Reading an antibody interface on glutathione peroxidase

A loop tyrosine stood out on the target, a glutathione peroxidase from Pseudomonadota: the starting antibody Fv both packed against it and hydrogen-bonded to its backbone. Every structure and outcome described here came from a model's prediction, and none from an experiment.

Target sequence: MNDTATLPPLPDRLSIDPSSPFHNRDVFQREIGIRFNDKDRYDVEEYCLSEGWIKVAAGKTLDRRGKPMLIKLKGKVEAFYK

Starting design: VH: QVQLQESGPGLVKPSETLSLTCTVSGFSVSDANWHWVRQAPGKGLEWLGVIMPSGRTYYNTPFTSRLTISVDTSKNQFSLKLSSVTAADTAVYYCARQGVDRSFHWGQGTLVTVSS VL: EIVLTQSPDFQSVTPKEKVTITCRASQSRFIRVHWYQQKPDQSPKLLIKHTSILQSGIPSRFSGSGSGTDFTLTINSLEAEDAATYYCQQYMMYLSTFGQGTKLEIK

Predicted starting complex, target first:
Amino acid sequence: MNDTATLPPLPDRLSIDPSSPFHNRDVFQREIGIRFNDKDRYDVEEYCLSEGWIKVAAGKTLDRRGKPMLIKLKGKVEAFYK
Amino acid sequence: QVQLQESGPGLVKPSETLSLTCTVSGFSVSDANWHWVRQAPGKGLEWLGVIMPSGRTYYNTPFTSRLTISVDTSKNQFSLKLSSVTAADTAVYYCARQGVDRSFHWGQGTLVTVSS
Amino acid sequence: EIVLTQSPDFQSVTPKEKVTITCRASQSRFIRVHWYQQKPDQSPKLLIKHTSILQSGIPSRFSGSGSGTDFTLTINSLEAEDAATYYCQQYMMYLSTFGQGTKLEIK
Repeated sequence: MNDTATLPPLPDRLSIDPSSPFHNRDVFQREIGIRFNDKDRYDVEEYCLSEGWIKVAAGKTLDRRGKPMLIKLKGKVEAFYK
Repeated sequence: QVQLQESGPGLVKPSETLSLTCTVSGFSVSDANWHWVRQAPGKGLEWLGVIMPSGRTYYNTPFTSRLTISVDTSKNQFSLKLSSVTAADTAVYYCARQGVDRSFHWGQGTLVTVSS
Repeated sequence: EIVLTQSPDFQSVTPKEKVTITCRASQSRFIRVHWYQQKPDQSPKLLIKHTSILQSGIPSRFSGSGSGTDFTLTINSLEAEDAATYYCQQYMMYLSTFGQGTKLEIK
């Protein structure tokens, strides 16, 4: 079936990294928004709603695997489809 | 509906500064990452840089000494200045809004010709 | 920094045929890619995000795959309207890079 009109609920935890176990291909079919402490963010690598955090890249720094070094910021997190 | 429109002089003399403005409608310039990309005639896309809501910028390495990207929140605009231009800087210049997924939502593009 | 090399630079193709375009990073580093289509005198149009996720409204004949440093865009049955230039874009962290482009023409 070719019906793509229905989008899944946004998950509690989501990563934009395709190699992450928290990556969810279905939710990225439409633009999503992430708000952190009531401000829109466009630099989020991963969020968790229930634990209340986002992860963002620490500048240009890479970890030992060559992926972005991430910093966790704790706060109010909202996610929504645009 | 979000719209991006590039504006500025279509002709710039060599050694002068190329200045462009992207006017944002339907979206706050304070609430996204904003990019400039250019394309020389018949050539590929070349990323120039980004400005974030914090005011932080990242520039493509060849442009770090000549490029400034800035925001004017009162006019809901962001801008590009490229100093000391040559004919190699002749291109269509695009502004773009970055989504959470890192994809670009492009303006219409404006041609800038560098010529005496 | 990272250079993305696409292959081929140019290809003249017959409708209904399968087309494969590759994008390869210059460094042995993990990258993430989007694919764009650009027709003459138009802004680029997003086709595929995050390697393989088809953008809404894009025909199912387009698909993407790959991992690590090597990525592929496939058009399974080329249509005349697919004549365009195709770009891969890496989007790691706050930086972005485009491949040099692959131009497809219809024979």

Numbering runs sequentially along each chain, with no antibody scheme applied. Binder residues carry VH or VL, and all others belong to the target.

That tyrosine, Y42, lay against VH F27, VH A32 and VH V100, while VH R102 formed a salt bridge with E45. VL reached patches around P18, F28 and P68. Each trial was compared with the reference, the best design up to that point, initially the starting design.

Trial 1, Y to H at VH position 58, gave a large loss in predicted affinity. The CDR-H2 tyrosine had rested against target K60, and the variant could not be placed reliably. A smaller, more polar ring may have covered the lysine's hydrocarbon stem less well.

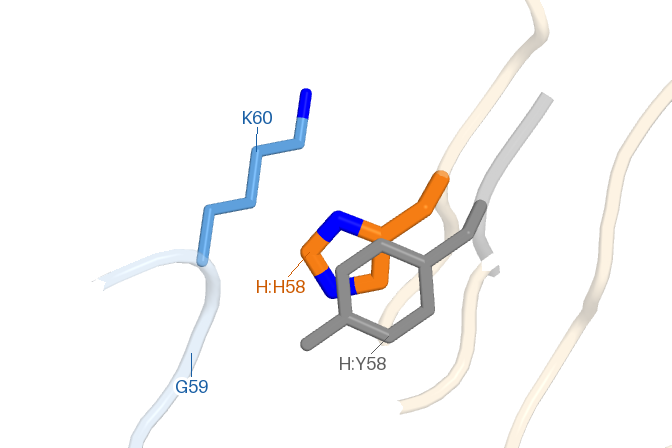
Y to H at VH position 58, with the old side chain gray, the new one orange, and target G59 and K60 blue. Dashes in these pictures mark polar contacts in a single prediction; the discussion ignores those that don't recur across predictions.

Once trial 2 introduced M to Y at VH position 52, modelled binding became much weaker. The methionine had only grazed D43. Tyrosine packed against it, but VL Y94 lost its hold on A57 and G59 and met K60 instead, suggesting that the rigid ring disturbed its surroundings.

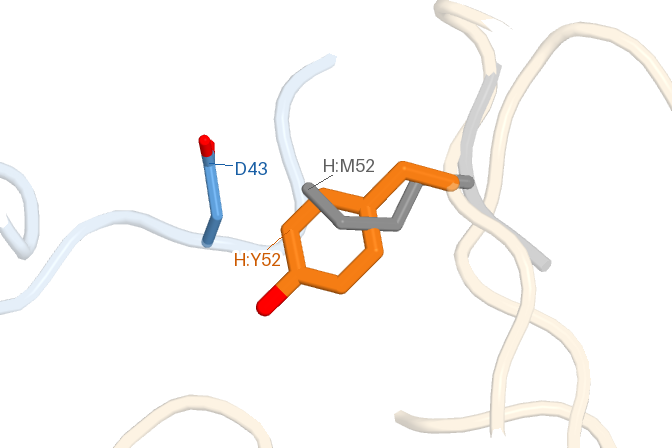
M to Y at VH position 52, beside target D43.

Trial 3 paired F to Y at VH position 104 with M to S at VL position 92, and predicted affinity was far lower than the reference's. The phenylalanine had made no lasting target contact, whereas the methionine had leaned on P68. Serine may have been too short to replace it, but no dependable structure emerged and neither mutation was tested alone.

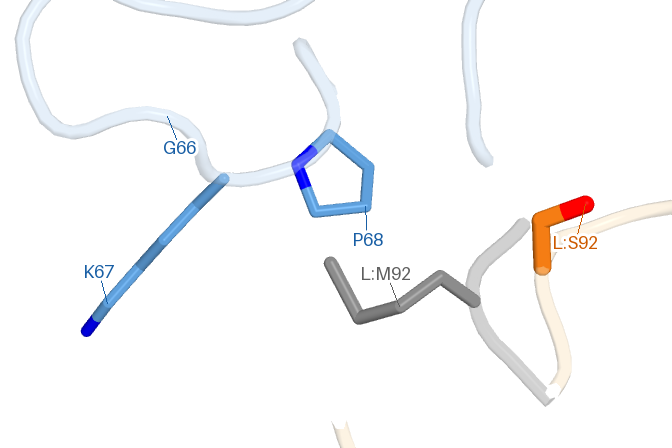
M to S at VL position 92, with target G66, K67 and P68.

In trial 4, with R to F at VL position 29 and I to T at VL position 53, computed binding deteriorated sharply. The arginine had lain against L62, and the isoleucine against R25, F28 and Q29. Threonine offers less nonpolar surface, though with the variant's placement uncertain, either mutation could have been responsible.

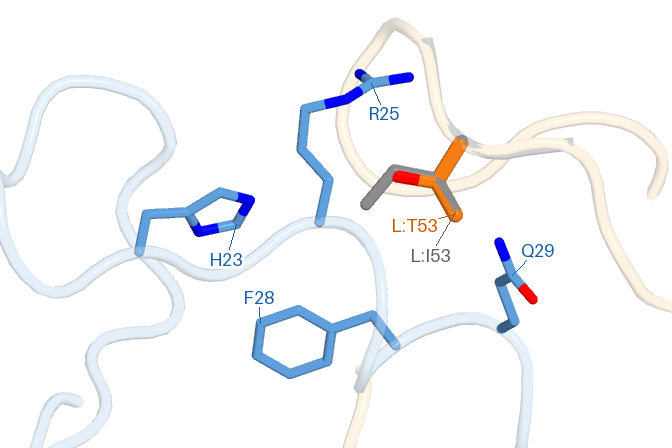
I to T at VL position 53, overlaid on the earlier pose near target R25, F28 and Q29.

The trial 5 binder, bearing Q to V at VH position 98 and G to F at VH position 99, was predicted to fall far short of the reference. The glutamine had hydrogen-bonded to the Y42 backbone, and the glycine had brushed E31 and Y42. Valine's side chain cannot make that bond, and phenylalanine may have crowded CDR-H3, but there was no reliable complex to confirm either idea.

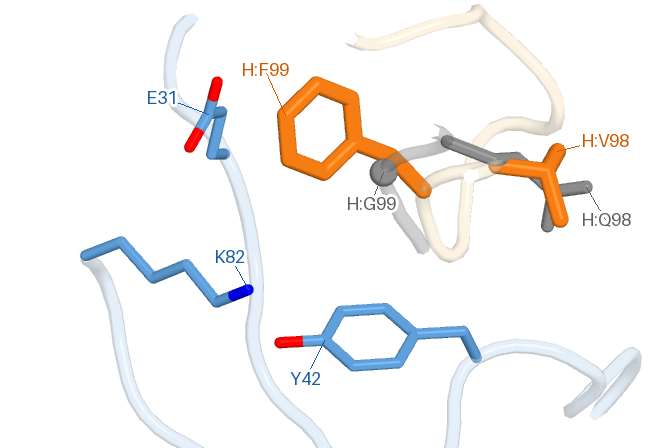
Q to V at VH position 98 and G to F at VH position 99, near target E31 and Y42.

Trial 6, R to N at VH position 56, was a predicted impairment. Neither side chain touched the target steadily, so the contacts did not explain the result.

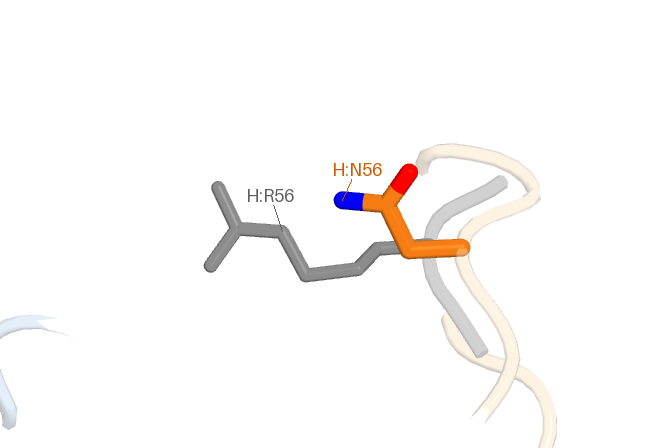
R to N at VH position 56, with no target residue near enough to draw.

Trial 7, A to Y at VH position 32, brought a large loss in computed affinity. The CDR-H1 alanine had sat against Y42, and the variant found no convincing fit. A space suited to a methyl group probably could not hold an aromatic ring.

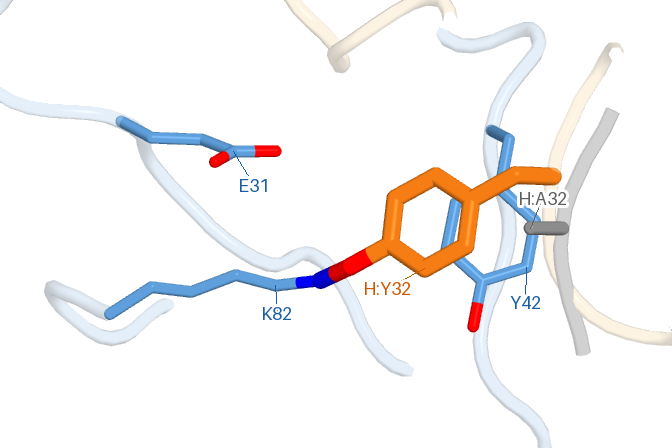
A to Y at VH position 32, with target E31, Y42 and K82.

With R to K at VL position 29 in trial 8, the design became a weaker predicted binder. Arginine had packed against L62, whereas lysine merely skimmed R65. The charge was unchanged, so arginine's reach and flat end group may have been what mattered.

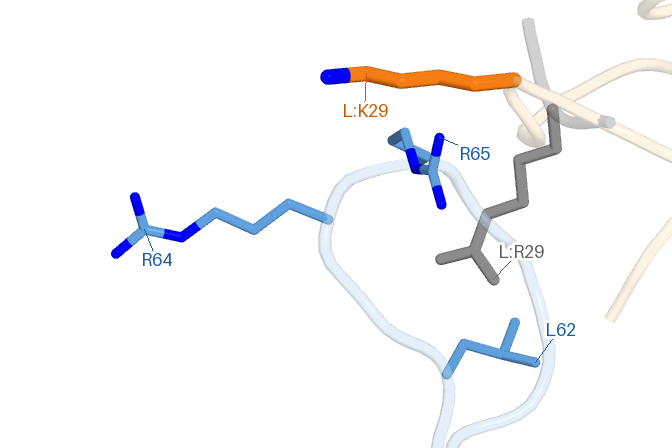
R to K at VL position 29, near target L62, R64 and R65.

Trial 9 combined R to N at VH position 56 with R to Y at VL position 32, and predicted affinity was higher. VH N56 still had no steady partner. The CDR-L1 arginine had touched D17 and P18 and formed a salt bridge with E45, and of these the tyrosine kept only P18. Elsewhere, VH D101 gained packing with F28, while VL H50 reached I16 and exchanged its packing against H23 for a hydrogen bond.

Because the VH mutation alone had hurt in trial 6, the tyrosine probably drove the gain, alone or in combination. Aromatic rings stack well on proline, and an exposed salt bridge can be worth little once the cost of shedding water is paid. Both mutations were carried into the new reference.

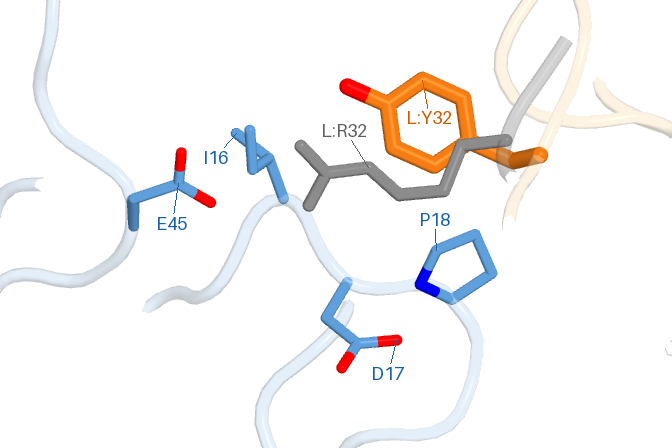
R to Y at VL position 32, with target I16, D17, P18 and E45.

In trial 10, with Y to W at VH position 58 and S to Q at VL position 52, modelled binding deteriorated greatly. Tryptophan still met K60, and glutamine still hydrogen-bonded to R25, adding packing but losing a backbone bond. Farther away, VH V100 left I34 and VH R102 left D43. One or both larger residues may have nudged CDR-H3 out of place.

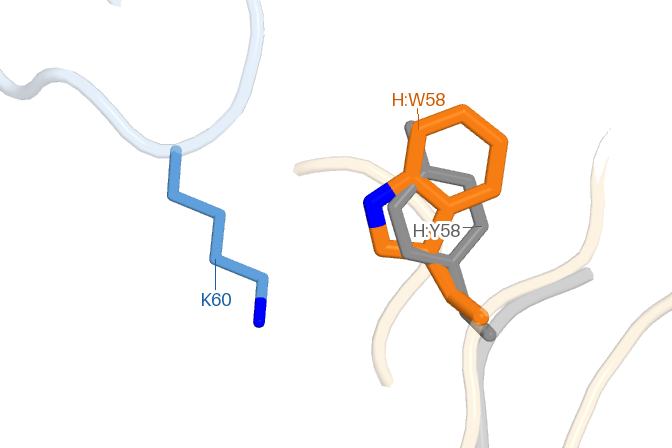
Y to W at VH position 58, beside target K60.

Bearing V to D at VH position 100 and M to G at VL position 93, the trial 11 binder heavily underperformed the reference in the prediction. The valine had nestled among I32, I34 and Y42, and the methionine against K60, L62 and P68. No trustworthy arrangement emerged. A charge in a greasy patch and the removal of a side chain were both plausible causes.

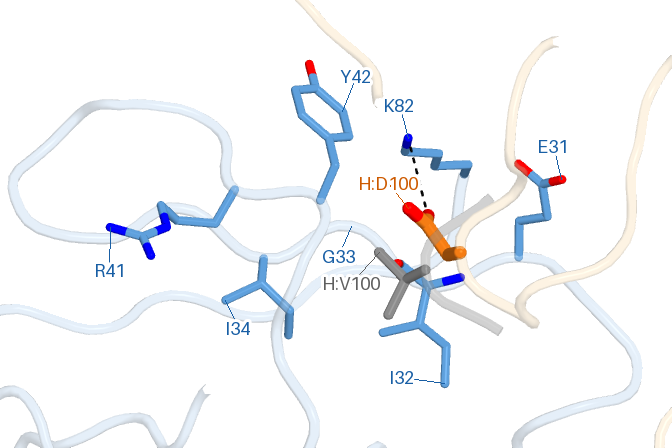
V to D at VH position 100, among target I32, I34 and Y42.

Trial 12 made M to Y at VH position 52 on the newer reference, a severe predicted impairment. Light contact with D43 gave way to packing against A57. VH D31 gained a salt bridge with K39 and VH R97 met Y42, but VH R102 lost its bonds to the Y42 and D43 backbones. As in trial 2, the ring seemed to fit only at other residues' expense.

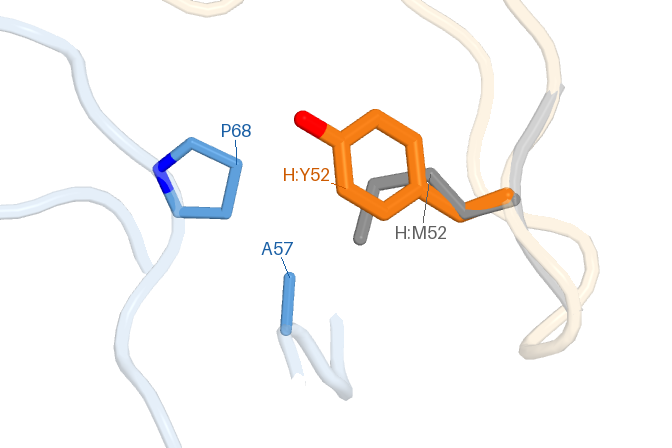
M to Y at VH position 52 near target A57 and P68, with the old binder overlaid on the new pose.

Trial 13, V to L at VH position 100 with K to W at VL position 49, produced a large drop in expected affinity. The valine had fitted against I32, I34 and Y42, and the framework lysine had hydrogen-bonded to the F28 backbone. Extra bulk at either site could have explained why the variant had no clear placement.

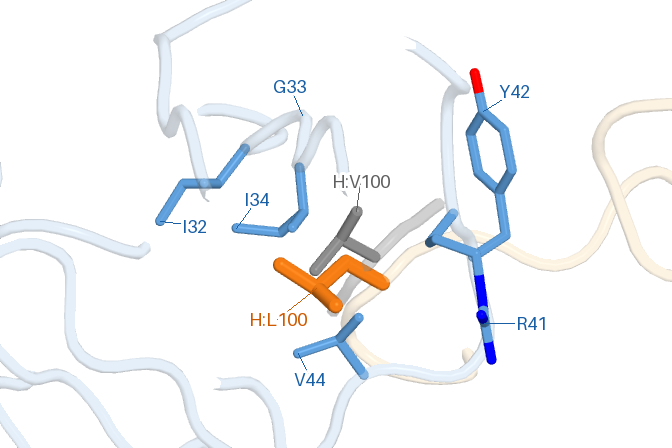
V to L at VH position 100, with target I32, I34, Y42 and V44.

Once trial 14 introduced K to S at VL position 49, predicted binding weakened. Serine hardly reached F28 and lost the bond to its backbone, while VL H50 lost I16 and its bond to H23. The lysine's length apparently helped to seat the adjoining CDR-L2.

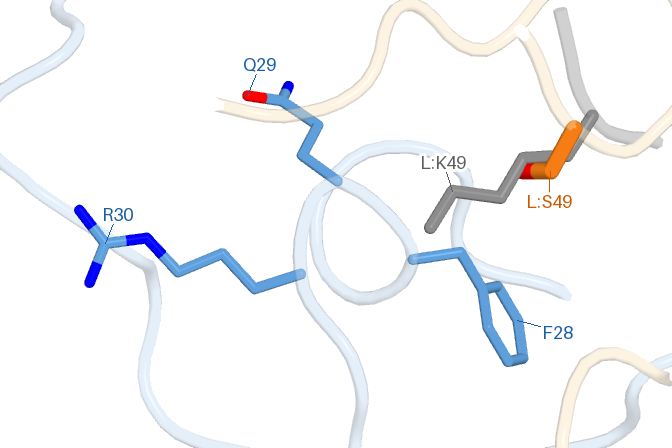
K to S at VL position 49, near target F28, Q29 and R30.

For I to H at VL position 53, in trial 15, computed affinity was far lower. Histidine kept R25 and Q29 but lost F28. Although VL K49 now packed against F28, VL H50 again let go of I16 and H23. A polar ring seemed a poor substitute for branched hydrocarbon here.

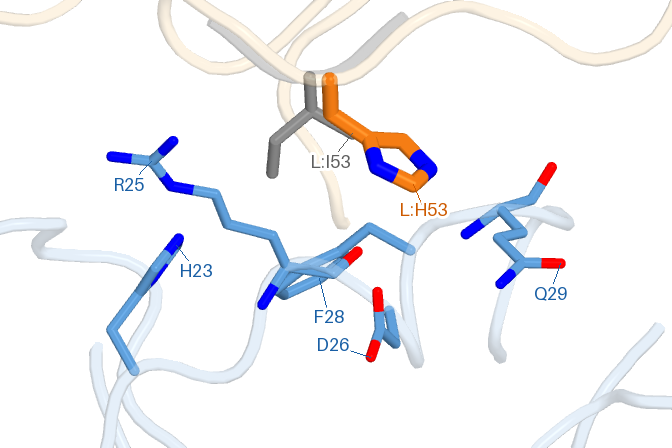
I to H at VL position 53, with target R25, F28 and Q29.

In trial 16, with V to P at VH position 100 and Y to R at VL position 32, predicted binding worsened steeply. The variant gave up the valine beside Y42 and the tyrosine on P18, and could not be positioned with confidence. Proline may have distorted CDR-H3, but its effect was not separated from that of the restored arginine.

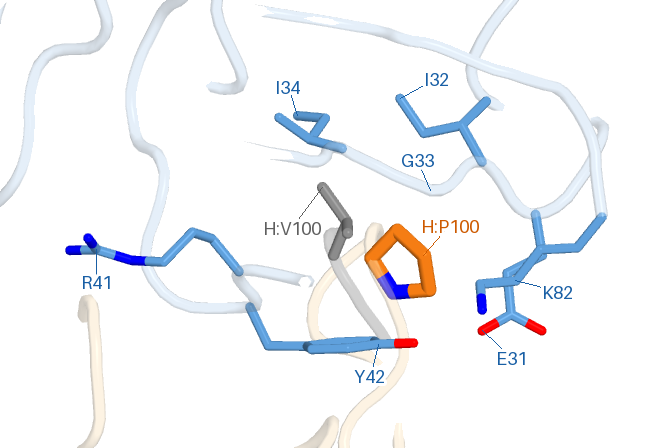
V to P at VH position 100, overlaid on the earlier pose near target I32, I34 and Y42.

The trial 17 binder, bearing W to L at VH position 34, was predicted to outperform the reference. Neither residue touched the target steadily, yet the binder shifted. VH D31 escaped the like charge of D40, formed a salt bridge with K39 and bonded backbone to backbone with Y42. VH P53 gained the D43 packing that VH R102 lost, and VH Q98 gave up its bond to Y42. The smaller side chain probably acted indirectly, letting the loops settle differently, and it was kept.

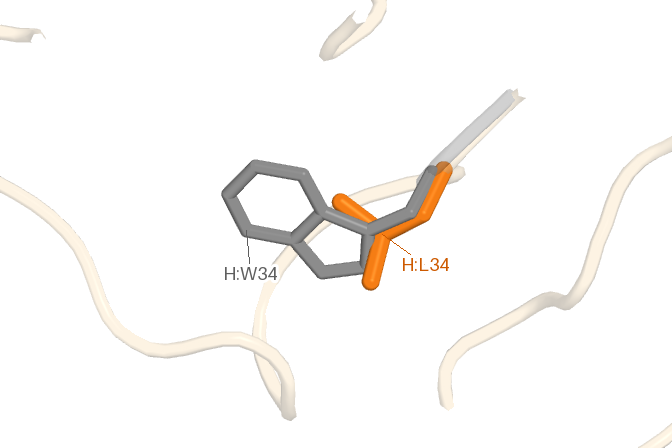
W to L at VH position 34, with the old binder overlaid on the new pose and no target residue near enough to draw.

This design was the best overall, with a confidently modelled interface and far better predicted binding than the start. It carried W to L at VH position 34, R to N at VH position 56 and R to Y at VL position 32.

Final design: VH: QVQLQESGPGLVKPSETLSLTCTVSGFSVSDANLHWVRQAPGKGLEWLGVIMPSGNTYYNTPFTSRLTISVDTSKNQFSLKLSSVTAADTAVYYCARQGVDRSFHWGQGTLVTVSS VL: EIVLTQSPDFQSVTPKEKVTITCRASQSRFIYVHWYQQKPDQSPKLLIKHTSILQSGIPSRFSGSGSGTDFTLTINSLEAEDAATYYCQQYMMYLSTFGQGTKLEIK

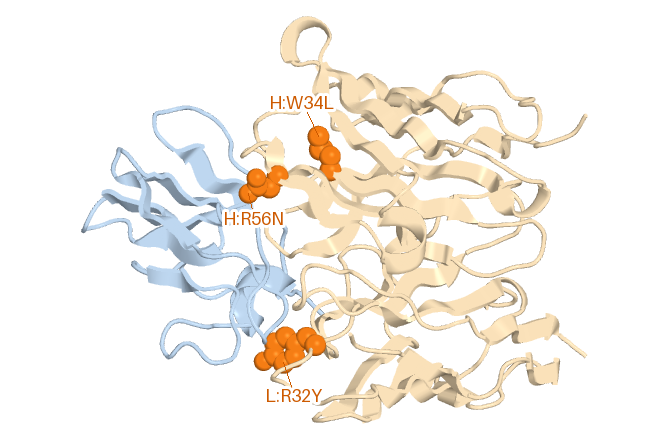
The final complex, with the target pale blue, the binder pale orange and the side chains changed from the start as orange spheres.

Against this target, the predictions favored a close fit around Y42: an aromatic VH F27, a small VH A32 and a compact, nonpolar VH V100 that also met I32 and I34, although that valine was only ever replaced alongside another mutation. Complementary charges accompanied this core, with VH D31 pairing with K39 and VH R102 with E45. Away from direct contact, leucine was preferred to tryptophan at VH position 34.

Around P18, R25 and F28, they favored an aromatic VL Y32, the long hydrogen-bond donor VL K49 and a branched, nonpolar VL I53. Along the K60 loop they favored VH Y58, with VL Y94 holding A57 and P68 nearby. VH N56 bonded to that loop's backbone in the final complex, though it had not helped alone. The changes to avoid, by these predictions, were bulky rings at VH positions 32 and 52, histidine at VH position 58 or VL position 53, and shorter side chains at VL position 49 or, at least in the starting pose, VL position 29.